The starting design was a helical minibinder of 72 residues, modelled against the transcriptional regulator MraZ from Methylibium petroleiphilum.

Starting binder: SRERAQAFEGQSQGMARLLDPGEFISPELARGFREDFEELMADPAYRDAEEYRAQRELAREVIRRLEEREAQ

Target: MAEIVFQGASALALDAKGRLAVPARHRDVLGALAQGRLTLTKHPVGCLLVFPRPAWEGFRDKVAALPLRAEGWKRIFLGNAMDVEIDASSRVLVSPELRQAAGLVKDVMLLGMGSHFELWDVQRYQAHEAEVMQQGLPESLGDFSF

This is the structural model for those sequences.
């Protein structure tokens, strides 16, 4: 069930065209699992979700099956989805629209999140992490031990 | 309305894809699907319109398959 394929943080930089280099440690796995095909979309917390295409297809079907009252969330995830491919130089283009939505300019952080990644502006990520740490664990996780 | 019927078509296709090859479907998700279908079927403009016949047939198939899984 919990297939944790991708983990760890990589500090990266977008080039002038909005491309980022896929970290070397992920390249073989993305080639094997997805033939270099990815889908990017918005995350409500202010980053981008980056899915290998097979993982995207599973997530897409779950989102599409959500009740009609969740139409706003379907619009966020499905309506902003953009298919991309890793190019011959091992880079991925992030569209201007998605860069604007996530505040991506140059310095970014790519986080492995198990079946997919999150792509953050570094400053937004640092602010988000500080806020989460200050708030502490939710009460629903109060008996969770490290 | 037409917007709700369009959204429900996507919902039905997503459910069908989860059922084949048998992905887990939570009771909450299954209940939401049945409720949305019932609400649409309460409107004669949807229930009786030929343009939605294929969509209604798919929804009934999805519900039948959900009930089969729940009976196991």
């Amino acid at each position: 069930m919990a297939e944790i394929v991708f983990q760890g943080a990589s500090a990266l930089a977008l080039d002038a065209k909005g491309r980022l280099a896929v970290p070397a440690r992920h390249r073989d796995v993305l080639g094997a699992l997805a033939q270099g095909r990815l889908t990017l979309t918005k995350h409500p917390v202010g980053c981008l979700l980056v899915f290998p295409r097979p993982a995207w297809e599973g997530f897409r079907d779950k989102v599409a099956a959500l009740p009609l009252r969740a139409e706003g969330w379907k619009r966020i995830f499905l309506g902003n989805a953009m298919d991309v491919e890793i190019d011959a130089s091992s880079r991925v283009l992030v569209s201007p629209e998605l860069r604007q939505a996530a505040g991506l300019v140059k310095d970014v952080m790519l986080l492995g999140m198990g079946s997919h990644f999150e792509l953050w502006d570094v400053q937004r990520y640092q602010a988000h992490e500080a806020e989460v740490m200050q708030q502490g664990l939710p009460e629903s996780l109060g008996d969770f031990s490290f | 309305s037409r917007e709700r019927a369009q959204a429900f078509e996507g919902q039905s296709q997503g459910m069908a894809r989860l059922l084949d090859p048998g992905e887990f479907i939570s009771p909450e998700l299954a209940r939401g699907f049945r409720e949305d279908f019932e609400e649409l079927m309460a409107d004669p403009a949807y229930r009786d319109a030929e343009e939605y016949r294929a969509q209604r047939e798919l929804a009934r198939e999805v519900i039948r398959r959900l009930e089969e899984r729940e009976a196991q």

The binder sat against a target helix and the loop that follows it. From the binder's first helix, Arg17 formed a salt bridge with target Asp61, Leu18 lay against Asp61 and Lys62, Met15 against Ala65, Gln11 against Ala65 and Leu66, and Arg4 against Leu68. From its second helix, Leu29 met target Ala65 and Leu66, while Asp36 hydrogen-bonded to the backbone of Leu68. All structures and shifts in binding described here were computed, not measured.

## Step 1: Q11I

Binder Gln11, resting on target Ala65 and Leu66, became isoleucine. When binding was modelled, the result was a loss relative to the starting design. The variant had no reliable placement, so its contacts were uncertain. Isoleucine lacks glutamine's amide and branches close to the helix backbone, and either difference may have mattered.

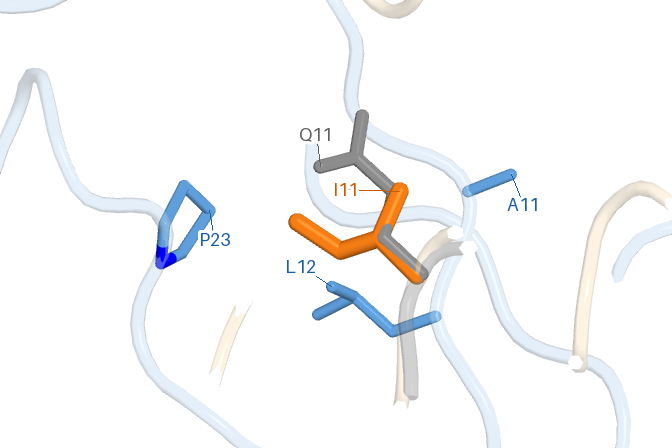
Q11I near target Ala11, Leu12 and Pro23 (blue), with the old binder laid onto the new pose, the old side chain gray and the new one orange. The close-ups each come from a single predicted structure, whose polar contacts are dashed; the text follows the consensus of the predictions, so the two can differ.

## Step 2: D36I

Isoleucine replaced binder Asp36, which touched target Leu68 and hydrogen-bonded to its backbone. Predicted affinity declined from that of the starting design. No dependable pose emerged. A hydrocarbon side chain cannot accept a hydrogen bond, so the change probably removed an anchor on the target loop.

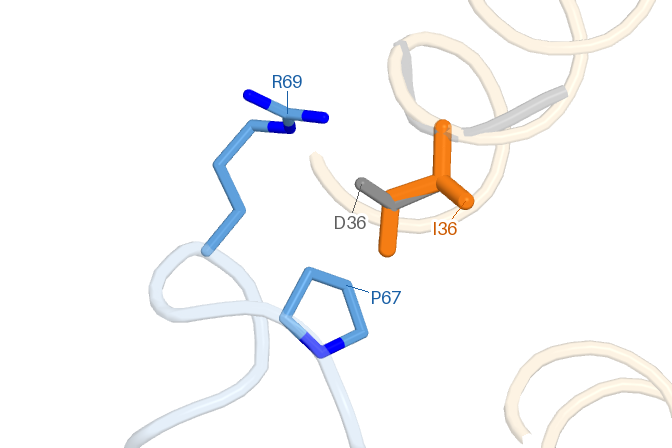
D36I with target Pro67 and Arg69, the old binder overlaid on the new pose.

## Step 3: D36F

The same binder aspartate, the partner of target Leu68, was changed to phenylalanine. The computed binding outlook was negative, and the placement was again uncertain. Together, the two variants suggested that hydrophobic surface could not stand in for the backbone hydrogen bond.

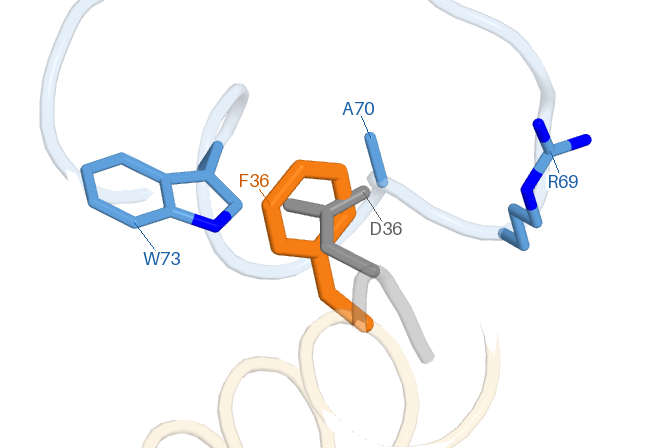
D36F with target Arg69, Ala70 and Trp73, the old binder overlaid on the new pose.

## Step 4: E35Q

Glu35, in the binder's second helix, only grazed target Arg69 and was replaced by glutamine. As a result, affinity was predicted to fall, and the starting design remained the best design so far. The variant could not be positioned with confidence. Since glutamine keeps roughly the shape but drops the charge, a loose attraction to Arg69 may have been lost.

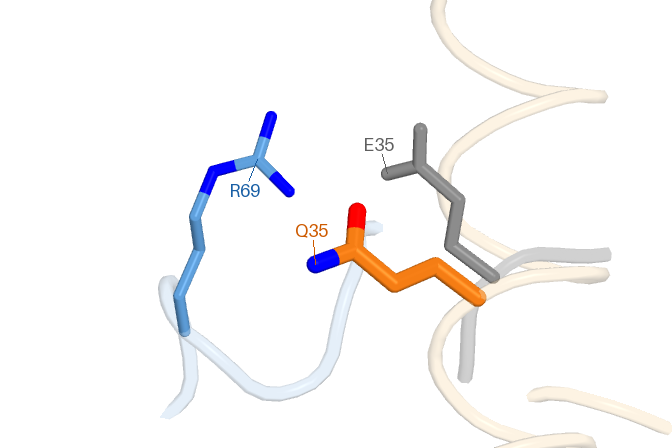
E35Q with target Arg69.

## Step 5: G32D

Aspartate replaced binder Gly32, a second-helix residue in marginal contact with target Pro67. Predicted affinity improved, and G32D was carried forward. Asp32 lay against Pro67 and formed a salt bridge with target Arg69. Elsewhere, binder Gln11 gained contact with Pro67, while binder Leu29 lost its contact with Leu66. The gain plausibly came from placing a compact acid beside a positive target residue, where glycine had offered no side chain.

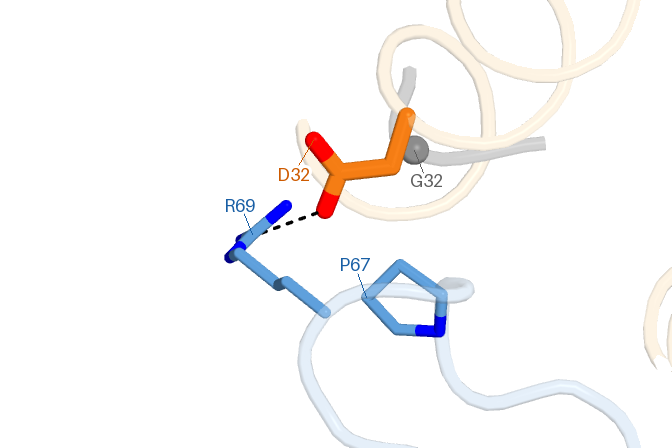
G32D with target Pro67 and Arg69.

## Step 6: Q11F

Binder Gln11, now touching target Ala65, Leu66 and Pro67, became phenylalanine. Modelled binding showed a large loss relative to the best design so far. There was no trustworthy pose to inspect, but a rigid aromatic ring may have fitted poorly where the target helix runs into the loop.

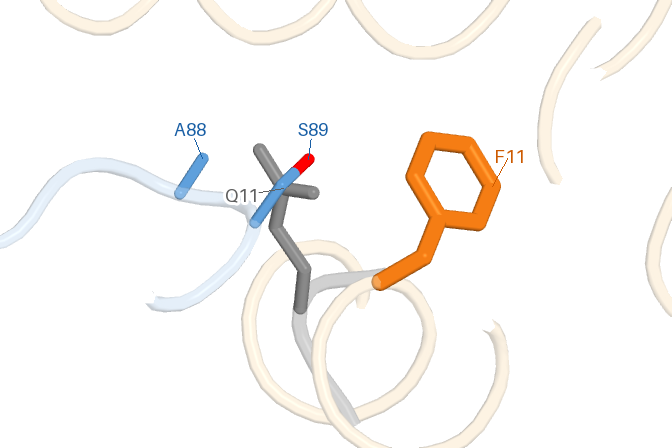
Q11F with target Ala88 and Ser89, the old binder overlaid on the new pose.

## Step 7: E67D

Glu67, in the binder's fourth helix and without lasting target contact, was shortened to aspartate. Predicted affinity stayed about level with the best design so far, and the change was not kept. Binder Glu28 gained a salt bridge with target Arg69. Meanwhile, binder Gln11 lost contact with target Ala65, Leu18 lost contact with Asp61, and Arg17 no longer lay near the like-charged Arg60. These distant shifts may have offset one another.

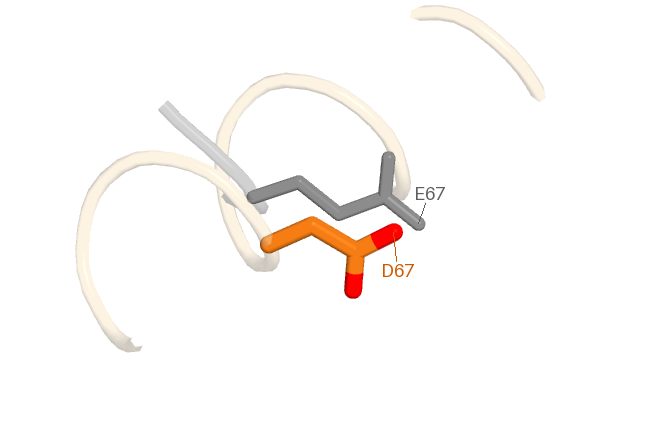
E67D, with no target residue close enough to be drawn.

## Step 8: Q11L

Leucine replaced binder Gln11, which lay across target Ala65, Leu66 and Pro67. The predicted outlook for binding was strongly negative, and no reliable pose was found. Leucine is close to glutamine in size and comfortable in helices, so bulk or helix strain alone seemed unlikely to explain the losses at this position. The missing amide was a likelier common cause.

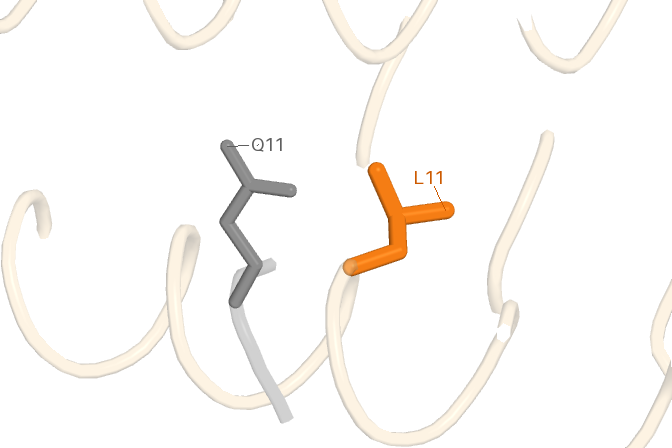
Q11L, the old binder overlaid on the new pose, with no target residue near enough to be drawn.

## Step 9: D32W

Binder Asp32, which touched target Pro67 and paired with Arg69, became tryptophan. The change lowered predicted affinity, so aspartate stayed. Trp32 lay against both target residues but could not form the salt bridge, and binder Arg17 also lost its bridge to target Asp61. In return, binder Glu35 paired with target Arg69, Arg4 settled against Leu68, and Leu29 regained Leu66. The added contacts apparently did not compensate for the lost charge pairs.

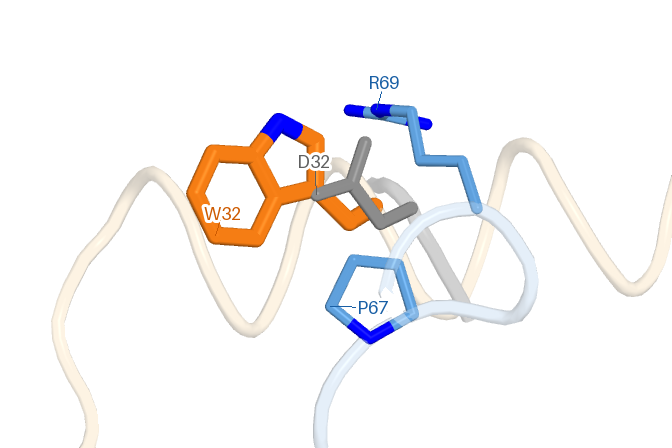
D32W with target Pro67 and Arg69.

## Step 10: G14N

Asparagine replaced Gly14, where the binder's first helix skimmed target Asp61, Ala64 and Ala65. Computed affinity was greatly reduced, and the binder's position became uncertain. Glycine probably let the binder and target helices approach closely, leaving too little room for asparagine.

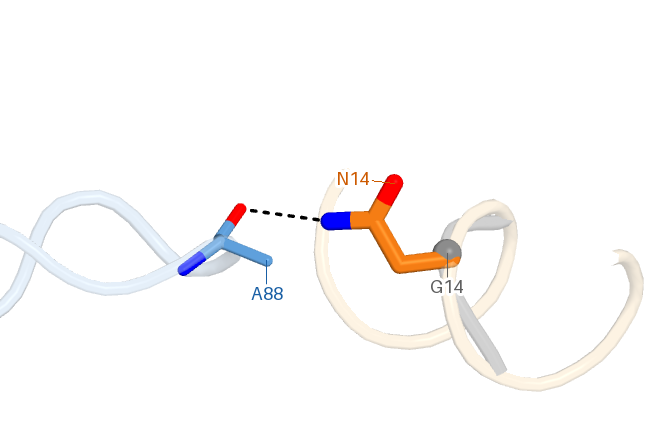
G14N with target Ala88, the old binder overlaid on the new pose.

## Step 11: Q11K

Binder Gln11, against target Ala65, Leu66 and Pro67, was changed to lysine. The binding prediction came out far below the best design so far, with no dependable placement. A charge would likely be costly against this uncharged patch. With both hydrophobic and positive replacements losing, the site appeared to prefer glutamine's neutral, polar side chain, although no specific hydrogen bond accounted for that preference.

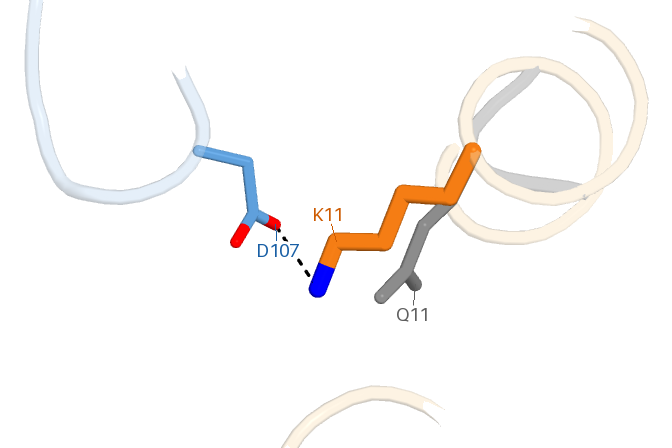
Q11K with target Asp107, the old binder overlaid on the new pose.

## Step 12: R17F

Phenylalanine replaced binder Arg17, which formed a salt bridge with target Asp61 but also lay near the positive Arg60. Predicted affinity declined sharply from the best design so far. The variant found no convincing pose. The change removed both an attraction and a possible repulsion, and the result suggested that the attraction to Asp61 mattered much more.

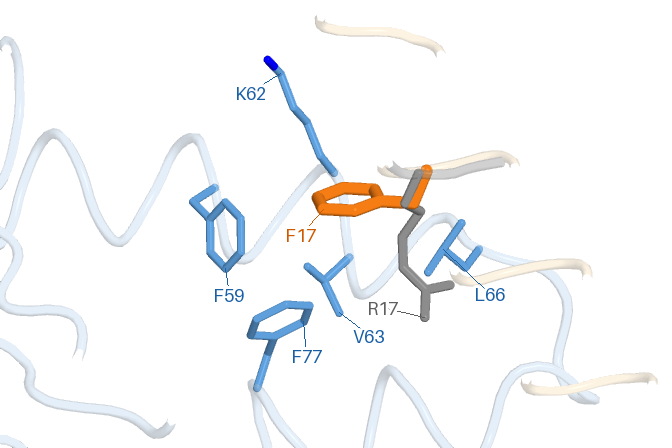
R17F with target Phe59, Lys62, Val63, Leu66 and Phe77, the old binder overlaid on the new pose.

## Step 13: R4L

Binder Arg4, by now only brushing target Leu68, became leucine. The computed outlook was slightly positive, and R4L was carried forward alongside G32D. Leu4 also made only glancing contact with Leu68, so the contacts did not explain the small gain. A nonpolar neighbour may simply have suited the target leucine a little better.

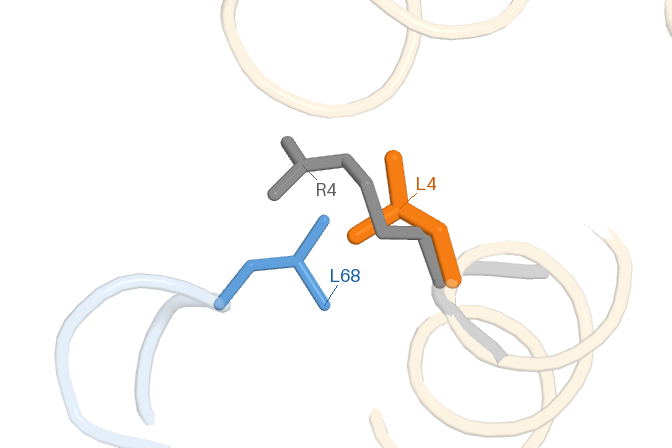
R4L with target Leu68.

## Step 14: A16S

Serine replaced Ala16, a residue of the binder's first helix with no persistent target contact. Predicted affinity dropped as a result, and alanine was retained. Ser16 likewise stayed off the target, although binder Glu28 gained a salt bridge with target Arg69 and binder Leu29 gained contact with Ala65. These contacts did not account for the loss. Serine favors helices less than alanine and may have unsettled this one.

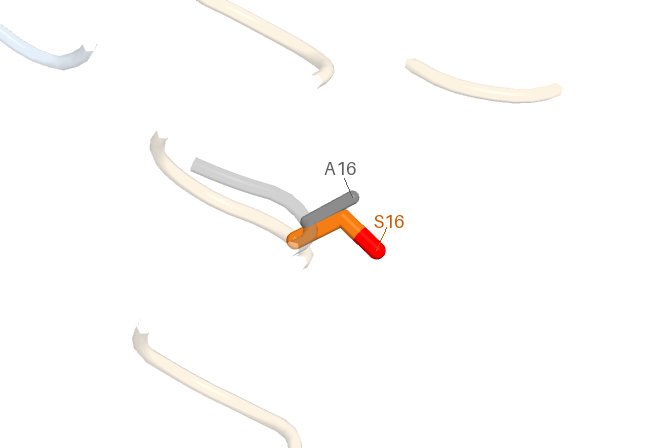
A16S, with no target residue close enough to be drawn.

## Step 15: P21R

Pro21, in the binder's first helix and without steady contact to the target, became arginine. Predicted affinity rose, and the change was kept. Arg21 lay against target Asp61 and formed a salt bridge with it, joining binder Arg17 on the same acid. That pairing probably contributed, though removing proline may also have eased the helix backbone.

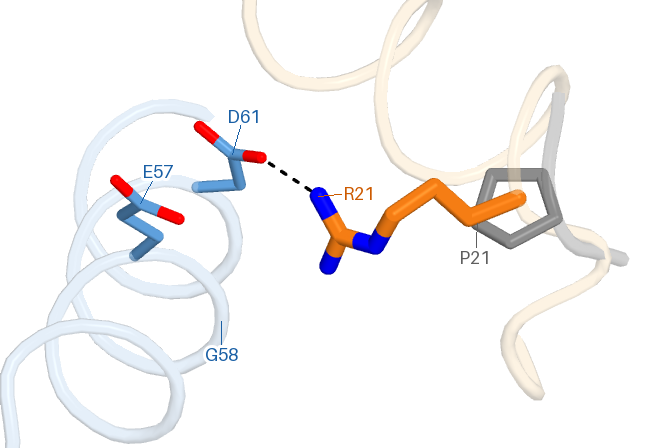
P21R with target Glu57, Gly58 and Asp61.

## The resulting design

The best design overall carried R4L, P21R and G32D. It was predicted to bind far better than the starting design, with moderate confidence in the modelled interface.

Final binder: SRELAQAFEGQSQGMARLLDRGEFISPELARDFREDFEELMADPAYRDAEEYRAQRELAREVIRRLEEREAQ

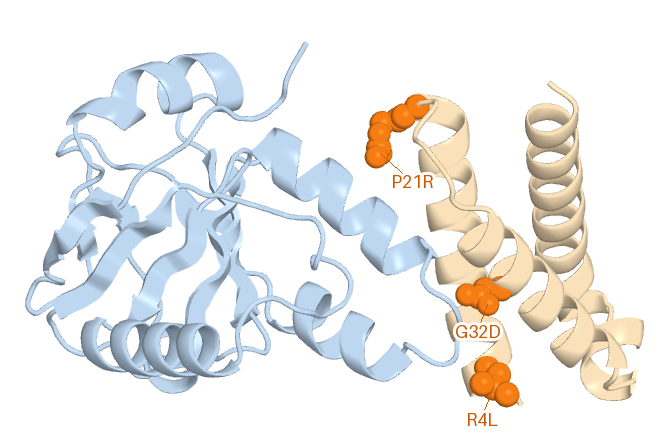
The whole final complex, with the target pale blue, the binder pale orange and the side chains changed by R4L, P21R and G32D as orange spheres.

## What this target wants

The predictions favored a binder that matched charges on either side of a mostly nonpolar patch. On the target helix, Asp61 was best met by arginines at binder positions 17 and 21, with Leu18 alongside. On the target loop, the favored partners were binder aspartates, at position 32 for Arg69 and at 36 for the backbone of Leu68, with an acid retained at 35. Between these, binder Gln11 and Met15 covered the target from Ala65 to Pro67, and Gly14 appeared to allow a close approach. Leucine at binder position 4 was a slight preference.

The predictions argued against trading the charged residues at binder positions 17, 32 and 36 for bulky hydrophobic ones, replacing Gln11 with a hydrophobic or positive side chain, crowding position 14, or putting serine in place of Ala16. They most clearly favored adding a complementary charge where the binder had made little contact, while leaving its existing polar anchors in place.